The starting design is an antibody Fv that sits mainly against the N-terminal helix of its target, 4-carboxymuconolactone decarboxylase from Pseudomonadota. Every statement here about binding is inferred from computed structures, and nothing has been measured.

Target: MKSGNELTEYGRTIMEKLEPGLADAVSARLGELDADLPRLITDYAFGAVVGRPGIDLKTREMLTVASLITLGHAQPQLELHMRCAMNVGVTKEELLEIVIQMAIYAGVPACMNAITAYRAALAQSQARQ

Starting design: VH: QVQLQQSGPGLVKPSQTLSLTCTVAGGSNKNAIDQYSWIRQPAGKGLEWIGRILDPRSISYNPSLKSRVTISVDTSKNQFSLRLSSVTAEDTAVYYCARIQIIRDGKIYIKEVWGKGTTVTVSS VL: AIRMTQSPSSLSASVGDRVTITCQASQDIGSGLNWYQQKPGKAPKLLIYVADRLETGVPSRFSGSGFGTDFTFTISSLQPEDIATYYCQQSQSYPLTFGQGTKLEIK

Here is the predicted structure of the unmutated complex.
């Protein structure tokens, strides 16, 4: 894993591709609590993992959405990543297909929560336009 | 070798809209993420960042200019553009475009290329 | 907006001298600082990004250091072609902001 200053800049760039302003929001919110805390998001999650070139961002966001639906208790992150998915080329139709598929593998209650996040993400994406 | 070709008028009347275009020739890299910036410099003074575009959904503007500025990109022509409305003499400057690449191909590094600049004078 | 303060505003030095320019940010910017060289009549050129990494093709006599609010740019042995104005620029938070510049001349 590459370390240091370049990884942070790369992670911030990935975050900006996923959602404009995300890198700054994470830095502002988490940096107030601890100067190193934003690095867990920027450097590790986005720079080191999500930014790996082996799978494109569209595919990564589809996998992330499915994982968050299954996790079940990270509703704000699910809404965020549904927006991120659409920002990198996942259609709203494809996103709904993911939600429907998770009724089988994560159960109907998780699917219903995902539908709530899906409606919120669509509204939020349209408001940003 | 990458080149940025700037175009646009050098003289603009007050209250009109300044419109500049920057065309990127060469230098594509599939392992890179490209960002495009506009920067200006009044004669004998420092540099002022105008804004940056990553893609049409990710644009940042200097708040001091945000009500008057638009940056756009046309990927079919490898062009990005600056429009600054309601100009005054205070907008007289050299205007630069720049492309910033962040590249991940075994290691992470940055390459940055600037256009030669366009001198814009706002005068009656 | 994050204010960037450079010192000194101008400086004269002889060929072979070690030259140091400092840049101070009004708030913590981590390692998010770049250094640019602008020769008279030319566009700025990136020399150093993320505080201490040289861009490709930049001579090794140039270096940068710092973290947080205090940053240093050094030319280890000044050469005649280094006559320029040098700018720091924070890249941590938008709007991106530049220092006021340091004009470097050869004695």

H: and L: mark the heavy and light chains, each numbered sequentially, and target residues have no prefix. CDR-H3 lies along E6, L7, E9, Y10 and T13, while CDR-H1 and CDR-H2 cover K17. The light chain meets N5, E6 and R12.

## A ring in CDR-H3

What does H:I108Y do? Predicted affinity decreases sharply. The isoleucine nestles against E6, L7 and Y10, whereas the tyrosine candidate cannot be placed reliably. The space probably suits a compact aliphatic group better than a bulky ring.

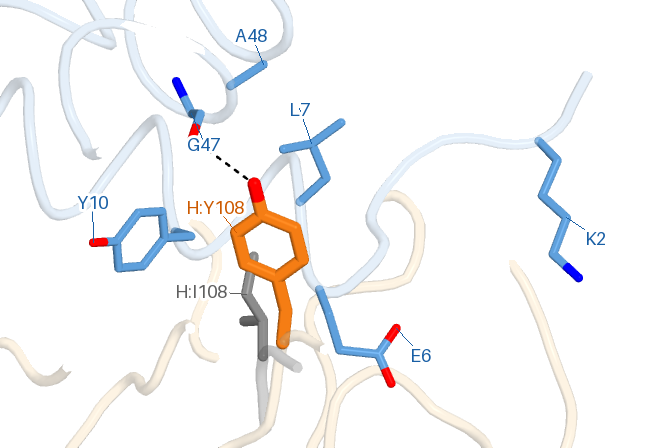
H:I108Y near E6, L7 and Y10, with the old side chain gray, the new one orange and the target blue. Dashes in these pictures mark polar contacts in a single prediction; the text goes by what most predictions agree on, which may be fewer bonds.

## Tryptophans and arginines

What about H:R57S, H:G106W, H:I108W and L:R53Y? The calculation strongly disfavors them, and the pose is uncertain. H:I108 again becomes aromatic, but the swaps also remove the arginines that hydrogen-bond to the N87 backbone (H:R57) and pair with E6 (L:R53). No single cause can be assigned.

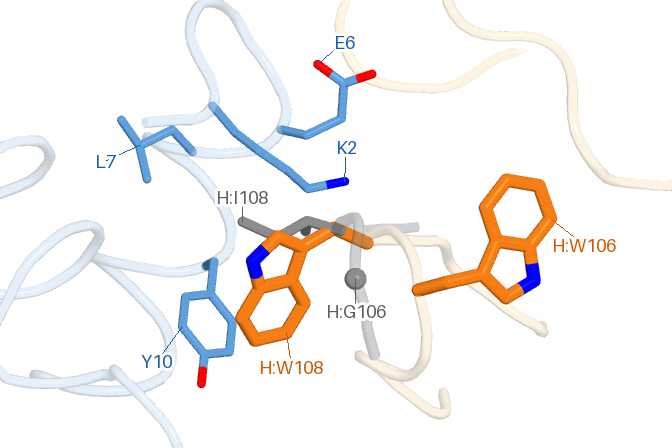
H:I108W and H:G106W near K2, E6, L7 and Y10, overlaid on the earlier pose.

## Two small side chains

Do H:G106S and L:A51V matter? Predicted affinity is essentially unchanged, and the incumbent stays. Position H:106 makes no lasting contact either way, and L:A51 only grazed N5. Backbone hydrogen bonds from L:V50 to N5 and L:Q92 to R12 disappear without evident cost.

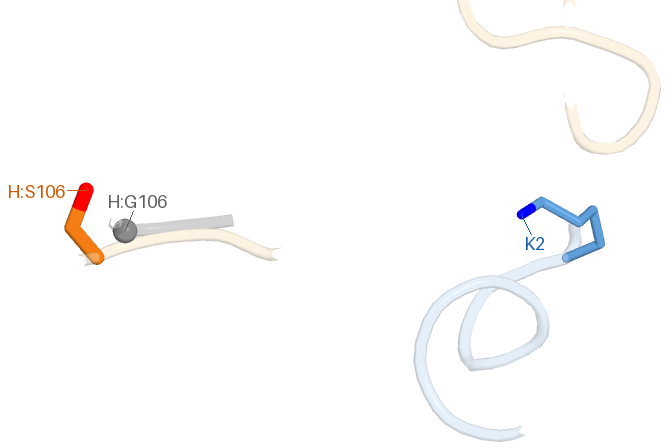
H:G106S with target K2.

## Isoleucine for glycine

And H:G106I alone? The calculation is indifferent, so the glycine stays. Like serine, isoleucine finds no steady partner here, and a hydrophobic group offers little unless it is buried.

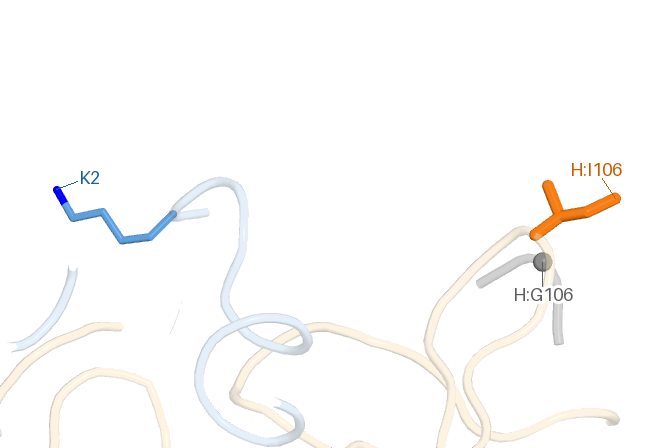
H:G106I with target K2.

## Across both chains

How do H:R57Q, H:I108F, L:V50F and L:D52V fare? Predicted affinity drops steeply, with no dependable pose. L:V50 and L:D52 in CDR-L2 both held N5, and valine cannot replace aspartate's side-chain hydrogen bond. Every ring tried at H:108 has now accompanied a large loss, though only tyrosine was tested alone.

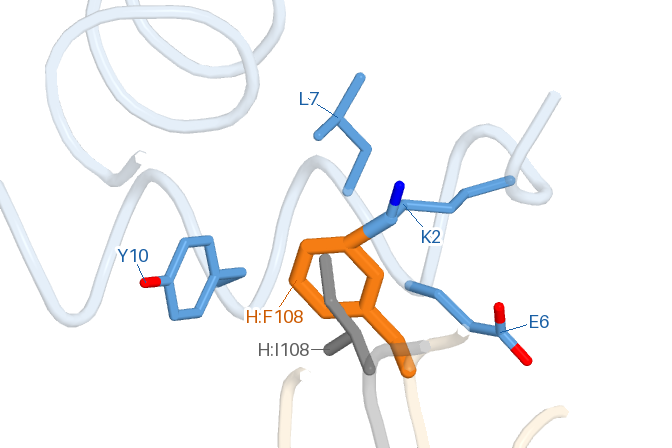
H:I108F near K2, E6, L7 and Y10.

## Charges in the heavy chain

Suppose we make H:S58Y, H:R104S, H:G106D and H:K107Q? The set is heavily disfavored by the calculation, which settles on no clear pose. H:R104 lies near the like-charged R52, but it also rests on Y10 and bonds to the G47 backbone. Serine is probably too short to do either, though tyrosine might also crowd P20, where H:S58 sat.

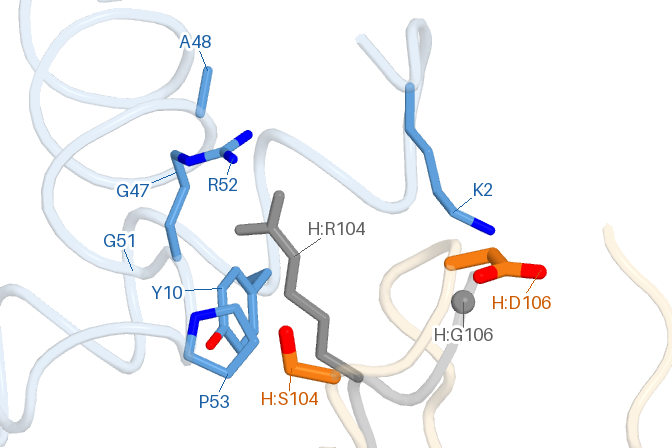
H:R104S and H:G106D near Y10, G47 and R52, overlaid on the earlier pose.

## The third loops

What follows from H:I100R with L:Q92Y? Predicted affinity increases, and this candidate becomes the incumbent. The isoleucine had no steady contact, while arginine forms a salt bridge with E9. The tyrosine keeps the backbone bond to R12, lies against that residue and hydrogen-bonds to S27. H:Q35 also gains a bond to T13. Either swap, or both, may be responsible.

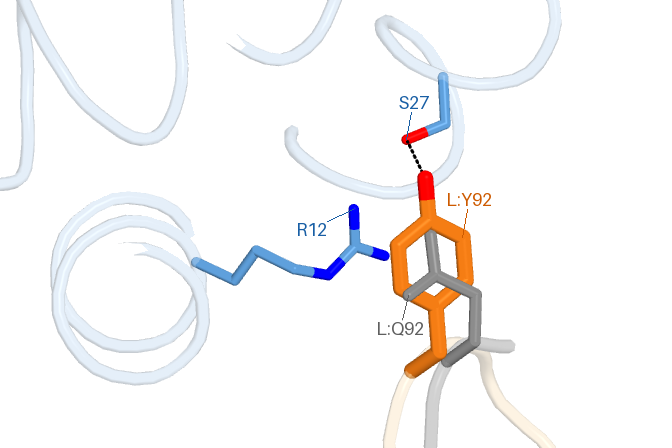
L:Q92Y with R12 and S27.

## CDR-H2 and CDR-H3

Now what of H:S58F, H:S60E, H:R104L and H:I110K? Predicted affinity falls far below the incumbent's, and the placement is unreliable. Phenylalanine cannot reproduce the H:S58 side chain's hydrogen bonding at the E16 backbone, and H:E60 could repel E16. Leucine lacks the groups H:R104 offered to G47 and G51, and H:I110 had packed against E9. These explanations remain tentative.

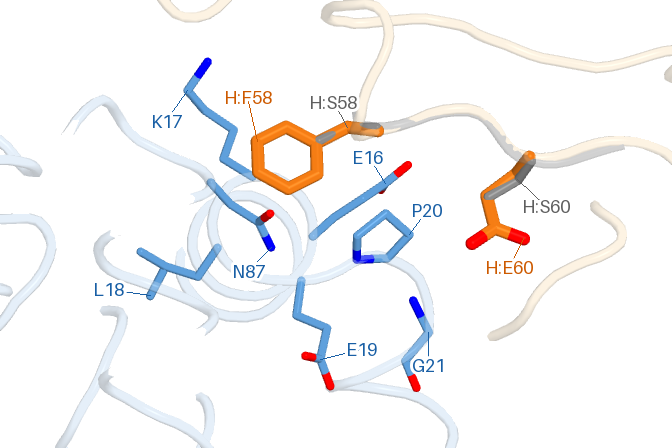
H:S58F and H:S60E near E16, K17 and P20, overlaid on the earlier pose.

## Mostly similar side chains

Where do H:D55E, H:R100S, H:I108V and L:Y94F lead? The calculation disfavors them. H:E55 trades a salt bridge with K17 for a backbone bond, H:S100 loses E9, and H:V108 no longer reaches L7. Without its hydroxyl, L:F94 still touches E16 but stops hydrogen-bonding to it. Even conservative swaps can shed contacts, and these losses plausibly add up.

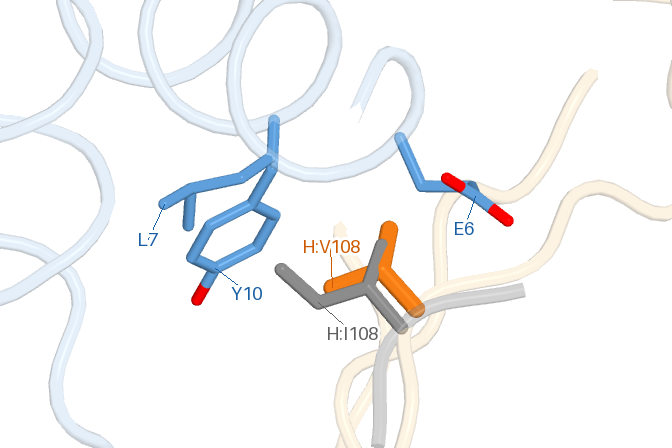
H:I108V with E6, L7 and Y10.

## Acids in CDR-L3

What happens with H:R57F, L:S91E, L:Y92G and L:S93E? There is a large decrease in predicted affinity, and no trustworthy pose emerges. Glycine removes the ring that engaged R12 and S27. The glutamates replace serines near E9 and D24, inviting repulsion, and phenylalanine cannot supply the bond H:R57 made to the M86 backbone.

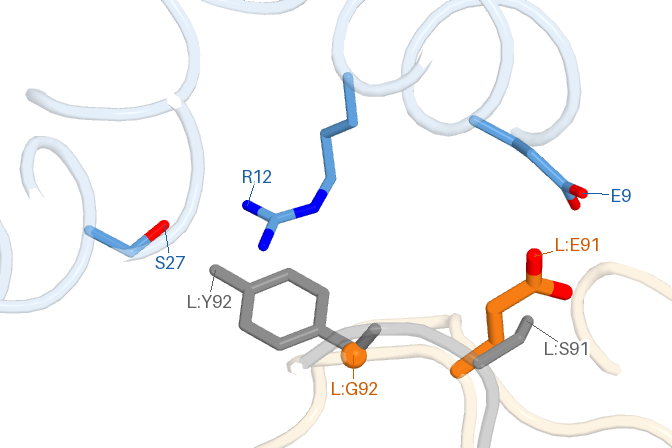
L:Y92G and L:S91E near E9, R12 and S27, overlaid on the earlier pose.

## Moving an arginine's charge

How does the calculation judge H:S58R, H:I59T, H:R104Y and L:S31D? It strongly disfavors them. H:Y104 settles against Y10, G51, R52 and P53, but CDR-H2 changes partners. H:R58 bonds to the K17 and N87 backbones, while H:D55 loses its K17 salt bridge and H:R57 releases M86 and N87. L:D31 merely brushes N5, where serine packed. These losses may outweigh whatever the tyrosine offers.

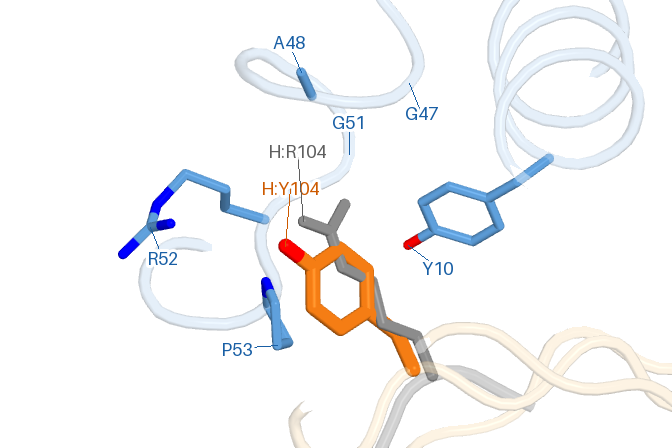
H:R104Y with Y10, G51, R52 and P53.

## An acid in CDR-L1

What does L:G30D do by itself? Predicted affinity rises, giving a new incumbent. Glycine had no steady partner, whereas aspartate forms a salt bridge with R39, and neighboring L:S31 now hydrogen-bonds to the same arginine. That pairing apparently outweighs lost packing from H:I102 to E9 and L:V50 to E6.

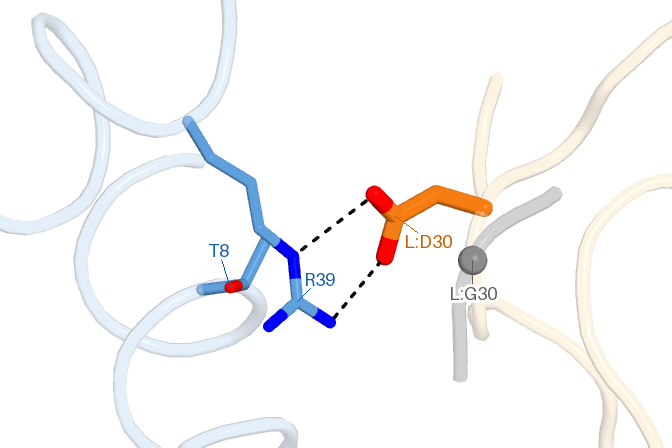
L:G30D with T8 and R39.

## All three heavy loops

What about H:N29Y, H:R57N, H:I102L and H:R104Y? The calculation favors this candidate, and it takes over as incumbent. H:Y104 packs against Y10, R52 and P53, plausibly keeping arginine's useful bulk without its repulsion from R52. H:L102 adds E9 to its contacts with Y10 and T13, H:N57 bonds to the N87 backbone, and H:Y29 has no steady contact. H:R104Y also appeared in a disfavored set, so its own contribution is unresolved.

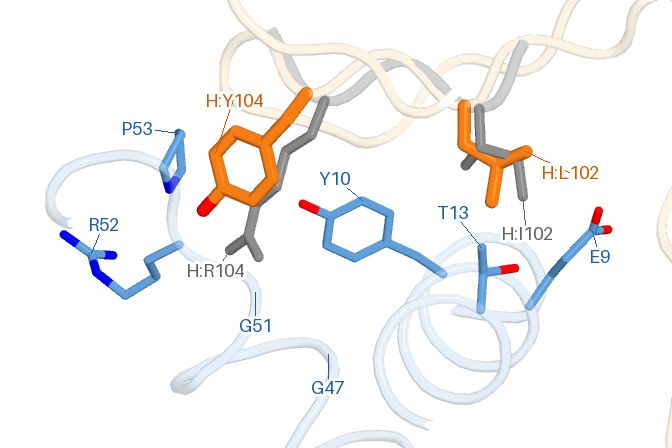
H:R104Y and H:I102L near E9, Y10, T13, R52 and P53.

## CDR-L1 and CDR-L3

How do L:S31Y and L:Y92P compare? Predicted affinity decreases. L:Y31 still touches N5 but loses the bond to R39. Proline keeps packing and a backbone bond at R12, yet gives up tyrosine's other bonding to R12 and S27. L:S93 also releases D24, so lost polar contacts are the likely cost.

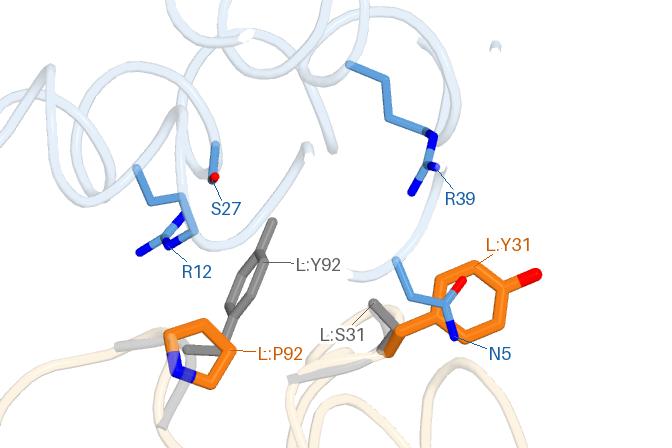
L:Y92P and L:S31Y with N5, R12, S27 and R39.

## What the predictions favor

The best design carries H:N29Y, H:R57N, H:I100R, H:I102L, H:R104Y, L:G30D and L:Q92Y. Its predicted affinity is far above the start's, and its interface is confidently modelled.

Final design: VH: QVQLQQSGPGLVKPSQTLSLTCTVAGGSYKNAIDQYSWIRQPAGKGLEWIGRILDPNSISYNPSLKSRVTISVDTSKNQFSLRLSSVTAEDTAVYYCARRQLIYDGKIYIKEVWGKGTTVTVSS VL: AIRMTQSPSSLSASVGDRVTITCQASQDIDSGLNWYQQKPGKAPKLLIYVADRLETGVPSRFSGSGFGTDFTFTISSLQPEDIATYYCQQSYSYPLTFGQGTKLEIK

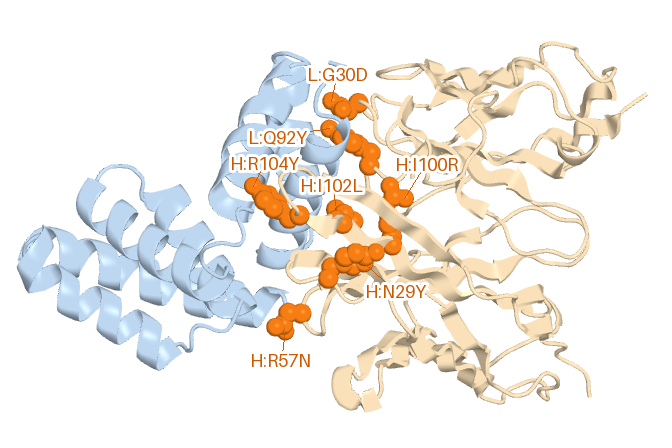
The final complex, with the target pale blue, the binder pale orange and changed side chains as orange spheres.

The predictions favor aliphatic side chains at H:33, H:102 and H:108 along the helix face around Y10, with tyrosine fitting at H:104 beside R52 and P53. Around that core, they favor opposite charges: H:R100 for E9, H:D55 for K17, L:R53 for E6 and L:D30 for R39. Only the last was tested alone. Hydrogen bonds complete the interface, from serines at L:31 and H:58 and a tyrosine at L:92.

The predictions argue against rings at H:108 and, less firmly because the swaps came in groups, against bulk at H:58, acids facing E9, E16 or D24, and removing the L:92 ring. Serine or isoleucine at H:106 brings no predicted gain.